# Reading an antibody interface on a SpoVT-AbrB domain protein

The starting design is an antibody Fv that lies along one strand of its target, a SpoVT-AbrB domain-containing protein from Acetobacteraceae. All structures and binding effects here are model predictions, and experiments might show otherwise.

Target sequence: MDTRDHDQAGGDRPGQHEAPKAPPVAERPHRLRIDARGRVLLPPPLRAATGLLPNQPLLVVLQDDEVHVSPAGAEKPAANIRLPTLDRKGRLTLPVPMRGTLGLVPGGTVLMQPVPPGMRLVTPARLLGRLREARESLTRHLERS

Starting design: VH: QVQLQQSGPGLVKPSGTLSLTCAVSGASVTDDSGWSWVRQSPGRGLEWIGGIFRAGFLAYSPSLKSRVTMSVDQPKNQFSLHLTSVTAADTAVYYCARLRKGFDYWGQGTLVTVSS VL: DIQLTQSPSSLSVSVGDRVTITCRASQAINNKLAWYQQKPGKAPKLLLYAASTLQSGVPSRFSGSGSGTDFTLTISSLQPEDFATYYCQHTNAYGFFGGGTKVEIK

Numbering is sequential along each chain, with no antibody scheme applied. In CDR-H2, heavy G56, L58 and Y60 form backbone hydrogen bonds with target strand residues V60 and L62, while heavy F57 rests against target V60, P84, P95 and M98. From CDR-L3, light A93 touches target P97, and light Y94 reaches target L62 and D65.

## 1. Heavy S33A and A55G

Problem: Heavy S33, in CDR-H1, has no steady target contact, and heavy A55, in CDR-H2, grazes the target's I81–P84 loop. Would S33A with A55G make the binder better?

Solution: Probably, yes, and this becomes the working design. Heavy A33 makes no steady contact and heavy G55 still only grazes the loop, but the pose shifts. Heavy D32, I52 and F57 gain packing on target V96, I81 and L92, respectively, while heavy G56 loses its backbone bond. Glycine may let CDR-H2 settle differently, though neither mutation can be credited alone.

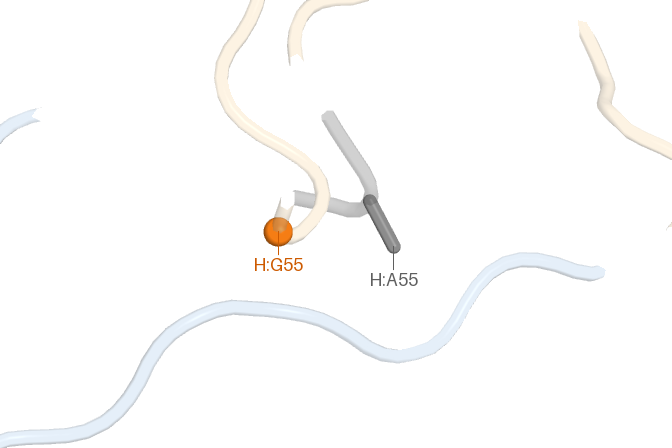
Heavy A55G, with no target residue near enough to draw; close-ups show old side chains in gray, new ones in orange and target residues in blue. These views use one predicted model apiece and draw its polar contacts as dashes; only those that persist from model to model count as bonds in the text.

## 2. Heavy L58K

Problem: Heavy L58 bonds to the target strand through its backbone and packs against target V61, P77 and A78. Might the L58K variant be expected to bind more poorly?

Solution: Yes, far poorer binding is expected, and no reliable pose emerges. A charged lysine probably suits this nonpolar patch badly, so leucine stays.

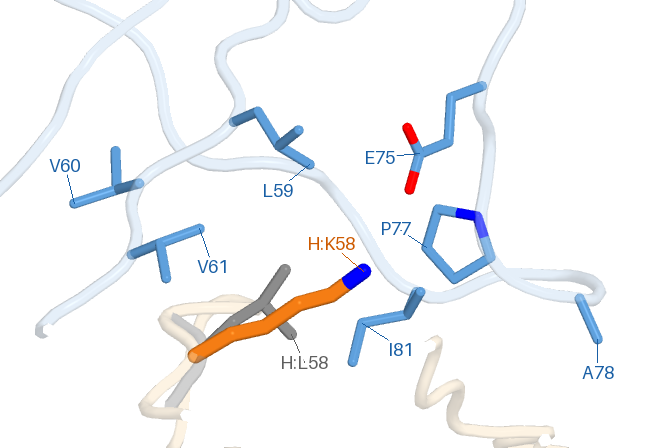
Heavy L58K beside target V60, V61, P77 and A78.

## 3. Heavy G55Y and F57W, light N92L

Problem: Heavy G55 skims the target's R82–P84 loop, heavy F57 sits among nonpolar target residues including V60, P95 and M98, and light N92 touches target T101. After G55Y, F57W and N92L, how well does this binder bind?

Solution: Probably far less well, and the variant is dropped. Its placement is too uncertain to read contacts from. Tyrosine could crowd the target loop, but three simultaneous mutations leave the cause open.

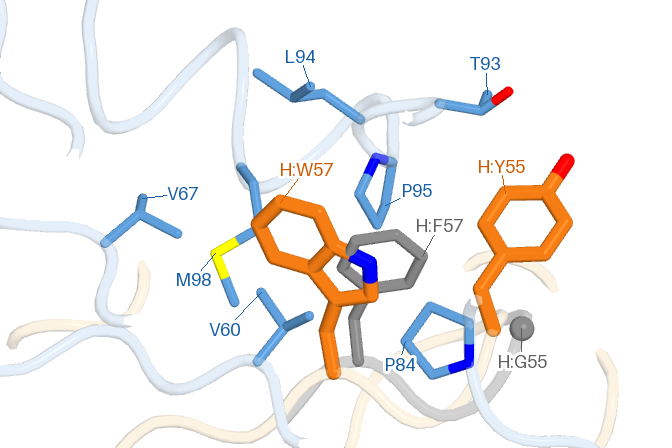
Heavy F57W and G55Y near target V60, P84, P95 and M98.

## 4. Heavy D32E and F57S

Problem: Heavy D32 leans on target V96, and heavy F57 fills the nonpolar site around target P95 and M98. Are D32E and F57S tolerated without loss of affinity?

Solution: No, much of the predicted affinity is lost, along with any credible pose, so both are discarded. Small, polar serine would leave the ring's space empty, which seems a likelier cause than the lengthened acid.

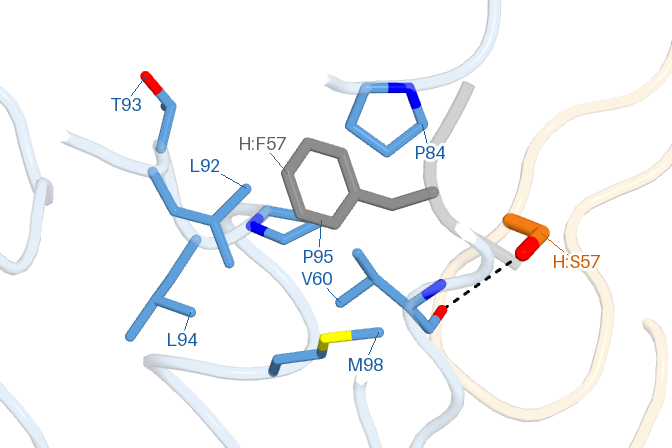
Heavy F57S among target V60, P84, L94, P95 and M98.

## 5. Heavy D32V and A59G, light Y94G

Problem: Heavy D32 contacts target V96, and heavy A59 brushes target V61 and L62. Light Y94 packs on target Q63 and hydrogen-bonds to the target D64 backbone. Explain whether a D32V, A59G and Y94G variant gains or loses affinity.

Solution: It is predicted to lose a great deal, with no clear docking, and is set aside. Removing the tyrosine forfeits its packing, and the new glycines may loosen both loops. Their separate effects are unknown.

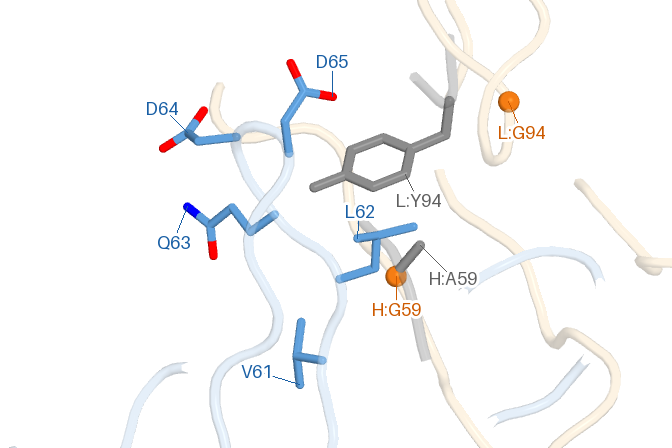
Light Y94G and heavy A59G along target V61 to D65.

## 6. Heavy G56Y

Problem: Heavy G56 lightly touches the target's I81–P84 loop. G56Y: keep or toss, binding-wise?

Solution: Toss; modelled binding worsens sharply and the pose becomes unreliable. There may be no room for a side chain here, or the CDR-H2 turn may need backbone angles that glycine adopts most easily.

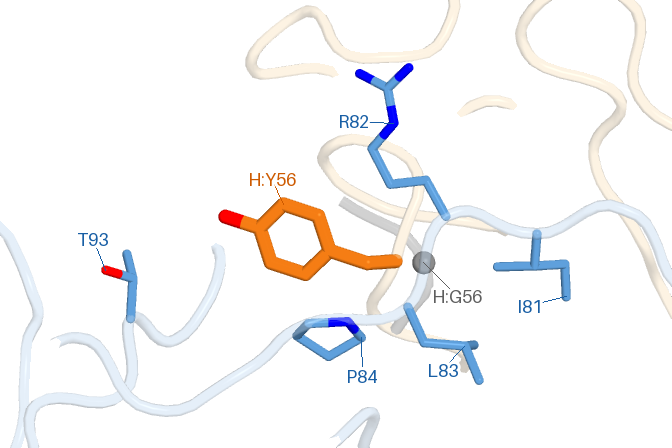
Heavy G56Y next to target I81, R82, L83 and P84.

## 7. Heavy F57L and L58I

Problem: Heavy F57 packs against target V60, P95 and M98, among others, and heavy L58 covers target V61. Would F57L with L58I make the binder better?

Solution: Probably not; it looks far worse, has no convincing pose and is dropped. Both positions remain hydrophobic, so shape probably matters too. Leucine lacks the broad aromatic face, and isoleucine branches closer to the backbone.

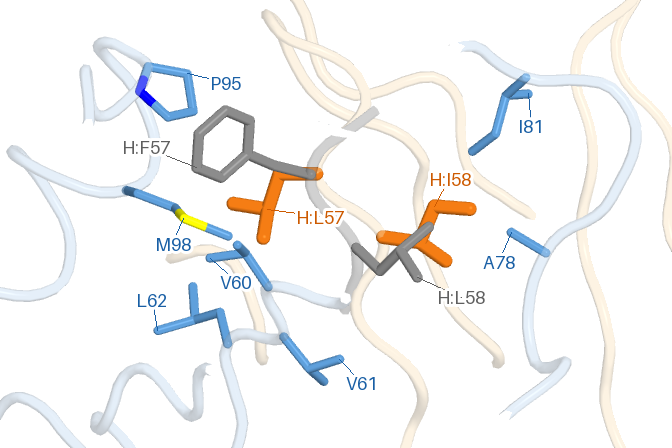
Heavy F57L and L58I with target V60, V61, P95 and M98.

## 8. Heavy F53I and L58Q

Problem: Heavy F53, in CDR-H2, rests on target P95 and P97, while heavy L58 lies against the target strand. Might the F53I and L58Q variant be expected to bind more poorly?

Solution: Yes, much weaker binding is expected, with no settled placement, and the working design stands. Aromatic rings stack well on proline, and glutamine is a polar substitute for leucine, so either mutation could be responsible.

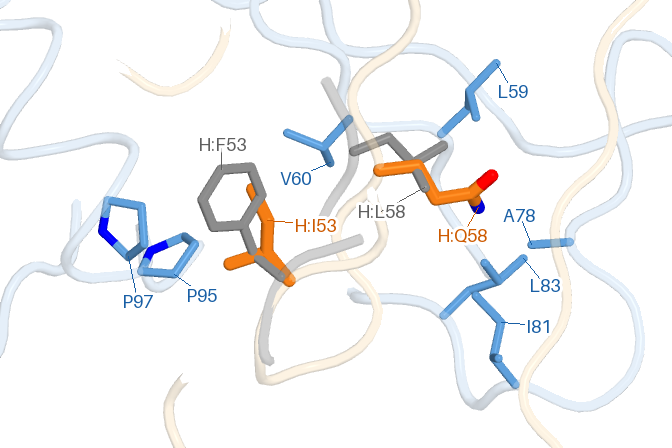
Heavy L58Q and F53I near target V60, A78, P95 and P97.

## 9. Heavy D32F

Problem: Heavy D32 packs on target V96 from CDR-H1. After D32F, how well does this binder bind?

Solution: Probably better than before, and the variant becomes the working design. Heavy F32 itself has no steady target contact. The pose shifts so that heavy Y60 forms a backbone bond with target L62, and heavy Y60 and K65 engage target Q63. Some contacts disappear, including heavy I52 with target I81. The benefit seems indirect, and the contacts do not show how phenylalanine causes it.

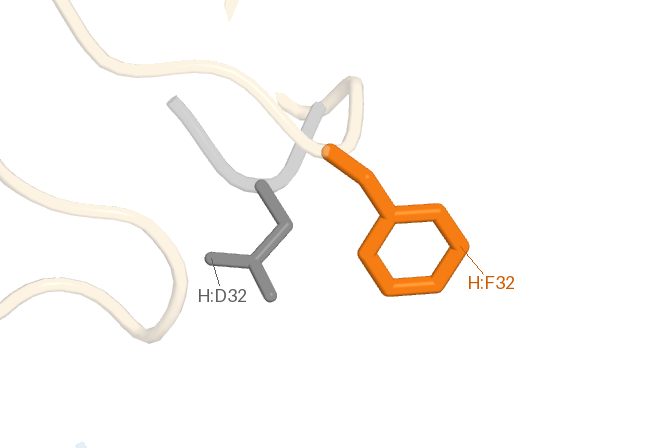
Heavy D32F, with no target residue close enough to be drawn.

## 10. Heavy F57W and L99Q, light N92G

Problem: Heavy F57 now packs on target V60, P84, P95 and M98. Heavy L99, in CDR-H3, has no steady contact, and light N92 hydrogen-bonds to target T101. Are F57W, L99Q and N92G tolerated without loss of affinity?

Solution: Yes, predicted affinity even improves, and all three join the working design. Heavy W57 exchanges target P84 for P97, heavy Q99 has no steady contact, and light G92 only grazes target T101. The larger ring plausibly suits this proline-rich surface, but its contribution is not isolated. F57W also appeared in variant 3, so its companions or the background evidently matter.

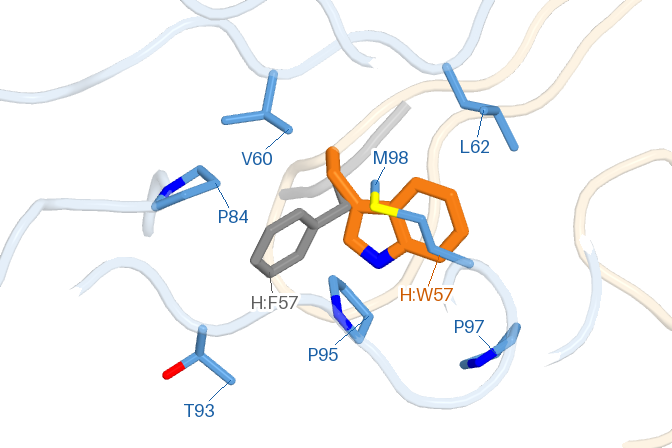
Heavy F57W against target V60, P95, P97 and M98.

## 11. Heavy G55D

Problem: Heavy G55 makes only glancing contact with target R82, L83 and P84. Explain whether the G55D variant gains or loses affinity relative to the working design.

Solution: It loses affinity in the prediction, so glycine stays. The pose shifts, and heavy D55 grazes the same loop plus target P95 without forming a salt bridge to target R82. An unpaired charge, or reduced backbone freedom, may explain the cost.

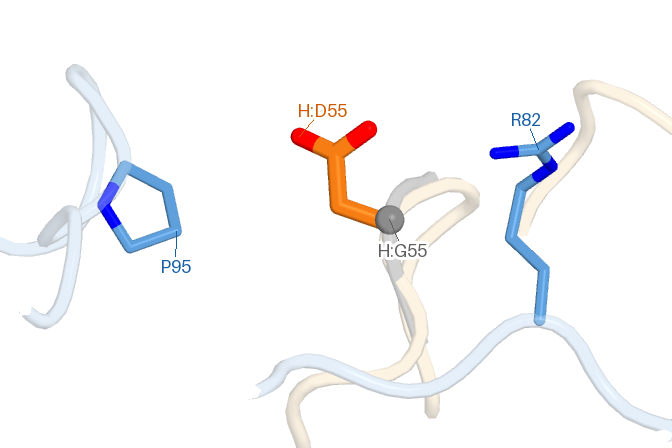
Heavy G55D near target R82 and P95.

## 12. Heavy G56D and Y60W

Problem: Heavy G56 skims the target's R82–P84 loop. Heavy Y60 packs on target V61 and Q63 and shares a backbone bond with target L62. G56D with Y60W: keep or toss, binding-wise?

Solution: Toss; computed binding falls steeply, and no dependable pose remains. The result fits a need for glycine at heavy 56, although tryptophan might also disturb the strand pairing.

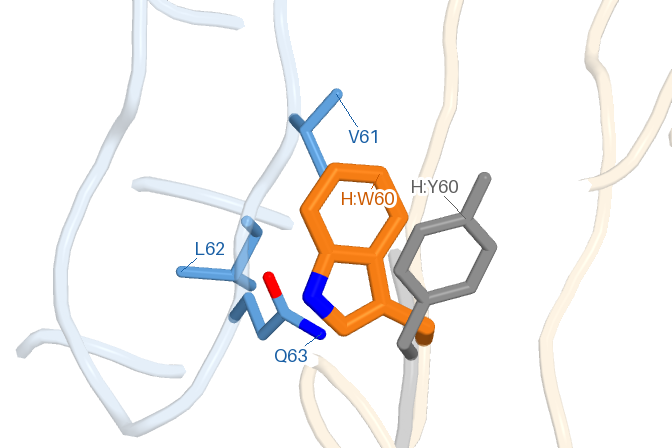
Heavy Y60W beside target V61, L62 and Q63.

## 13. Heavy T30W and L58G

Problem: Heavy T30, in CDR-H1, touches target I81, and heavy L58 packs on target V61 between its backbone bonds. Would T30W with L58G make the binder better?

Solution: Probably not; it looks much worse and is discarded. In the shifted pose, heavy W30 still touches target I81. Heavy G58 keeps the bonds to target V60 and L62 but loses the packing on V61. This suggests that backbone pairing needs side-chain support, though T30W may share the blame.

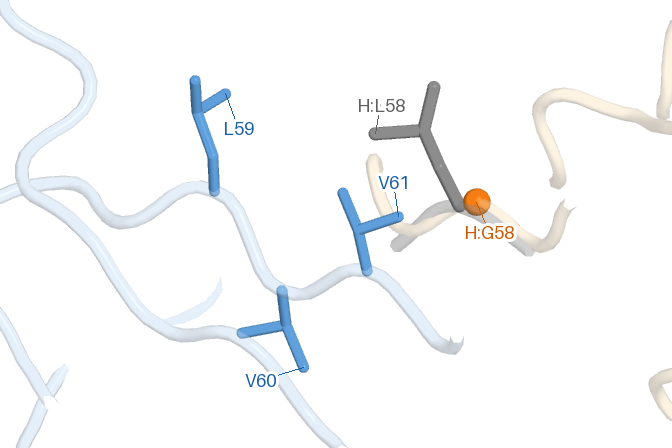
Heavy L58G alongside target L59, V60 and V61.

## 14. Light A93F

Problem: Light A93 packs on target P97 and T101, and its backbone hydrogen-bonds to the latter. Might the A93F variant be expected to bind more poorly?

Solution: Yes, poorer binding is expected, so alanine remains. Light F93 adds contacts with target L62 and M98, and heavy S61 gains a bond to target Q63, but the hydrogen bond to target T101 disappears. The ring may keep CDR-L3 from sitting snugly against the target helix.

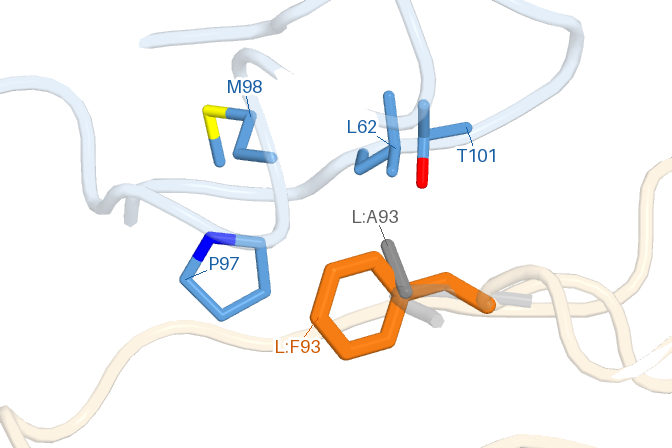
Light A93F among target L62, P97, M98 and T101.

## 15. Heavy G55D, light A93Y and Y94W

Problem: Heavy G55 brushes the target's R82–P84 loop, and light A93 sits against the target helix. Light Y94 packs on target L62 and T101 and hydrogen-bonds to target D65. After G55D, A93Y and Y94W, how well does this binder bind?

Solution: Probably far less well; the variant lacks a trustworthy pose and is dropped. G55D and a ring at light 93 were each unfavorable alone, and tryptophan removes the hydroxyl that probably serves target D65. These costs may add up.

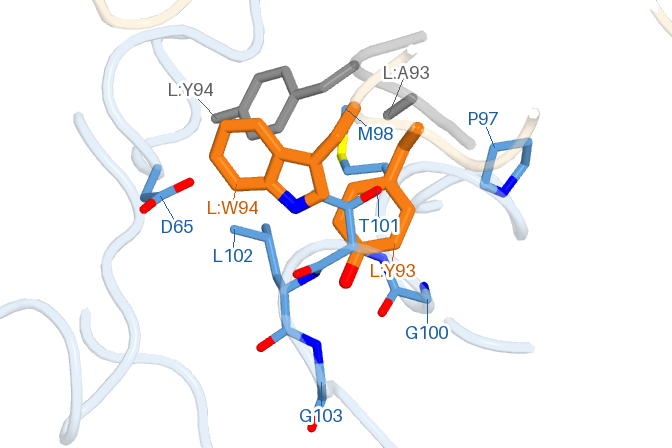
Light A93Y and Y94W near target D65, P97, M98 and T101.

## 16. Heavy G56A, light G92H

Problem: Heavy G56 lies at the edge of the target's R82–P84 loop, and light G92 just reaches target T101. Are G56A and G92H tolerated without loss of affinity?

Solution: No, predicted affinity drops heavily, the docking is uncertain, and neither is kept. Even a methyl group may be too much at heavy 56, but the histidine could also be at fault.

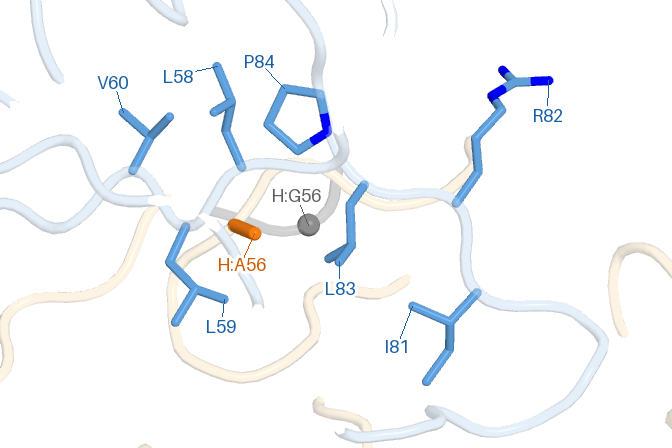
Heavy G56A near target V60, I81, R82, L83 and P84.

## What this target wants

The best design is variant 10, carrying heavy D32F, S33A, A55G, F57W and L99Q with light N92G. It is predicted to bind far better than the start, with a confidently modelled interface.

Final design: VH: QVQLQQSGPGLVKPSGTLSLTCAVSGASVTDFAGWSWVRQSPGRGLEWIGGIFRGGWLAYSPSLKSRVTMSVDQPKNQFSLHLTSVTAADTAVYYCARQRKGFDYWGQGTLVTVSS VL: DIQLTQSPSSLSVSVGDRVTITCRASQAINNKLAWYQQKPGKAPKLLLYAASTLQSGVPSRFSGSGSGTDFTLTISSLQPEDFATYYCQHTGAYGFFGGGTKVEIK

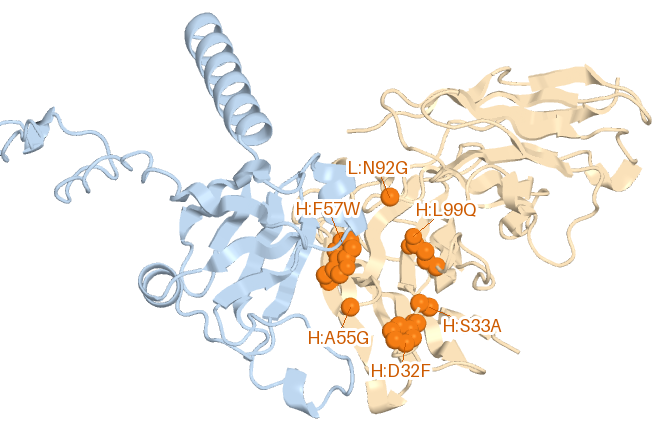
The whole final complex, with the target pale blue, the binder pale orange and side chains that differ from the start as orange spheres.

The predictions favor a CDR-H2 that pairs with the target's V60–L62 strand through the backbones of heavy 58 and 60, with leucine and tyrosine there packing on target V61. Heavy 57 suits a large aromatic against target V60, P95, P97 and M98. Glycine is preferred at heavy 55 and especially 56, beside the target's R82–P84 loop. Phenylalanine at heavy 32 helps, apparently indirectly.

On the light chain, the models favor small alanine at 93 against target P97 and T101, and tyrosine at 94 reaching target L62 and D65, though the latter was only changed alongside other mutations.

They argue against charge at heavy 55 or 58, any side chain at heavy 56, removing the ring at heavy 57, and bulk at light 93. Several of these lessons rest on combined mutations and remain tentative.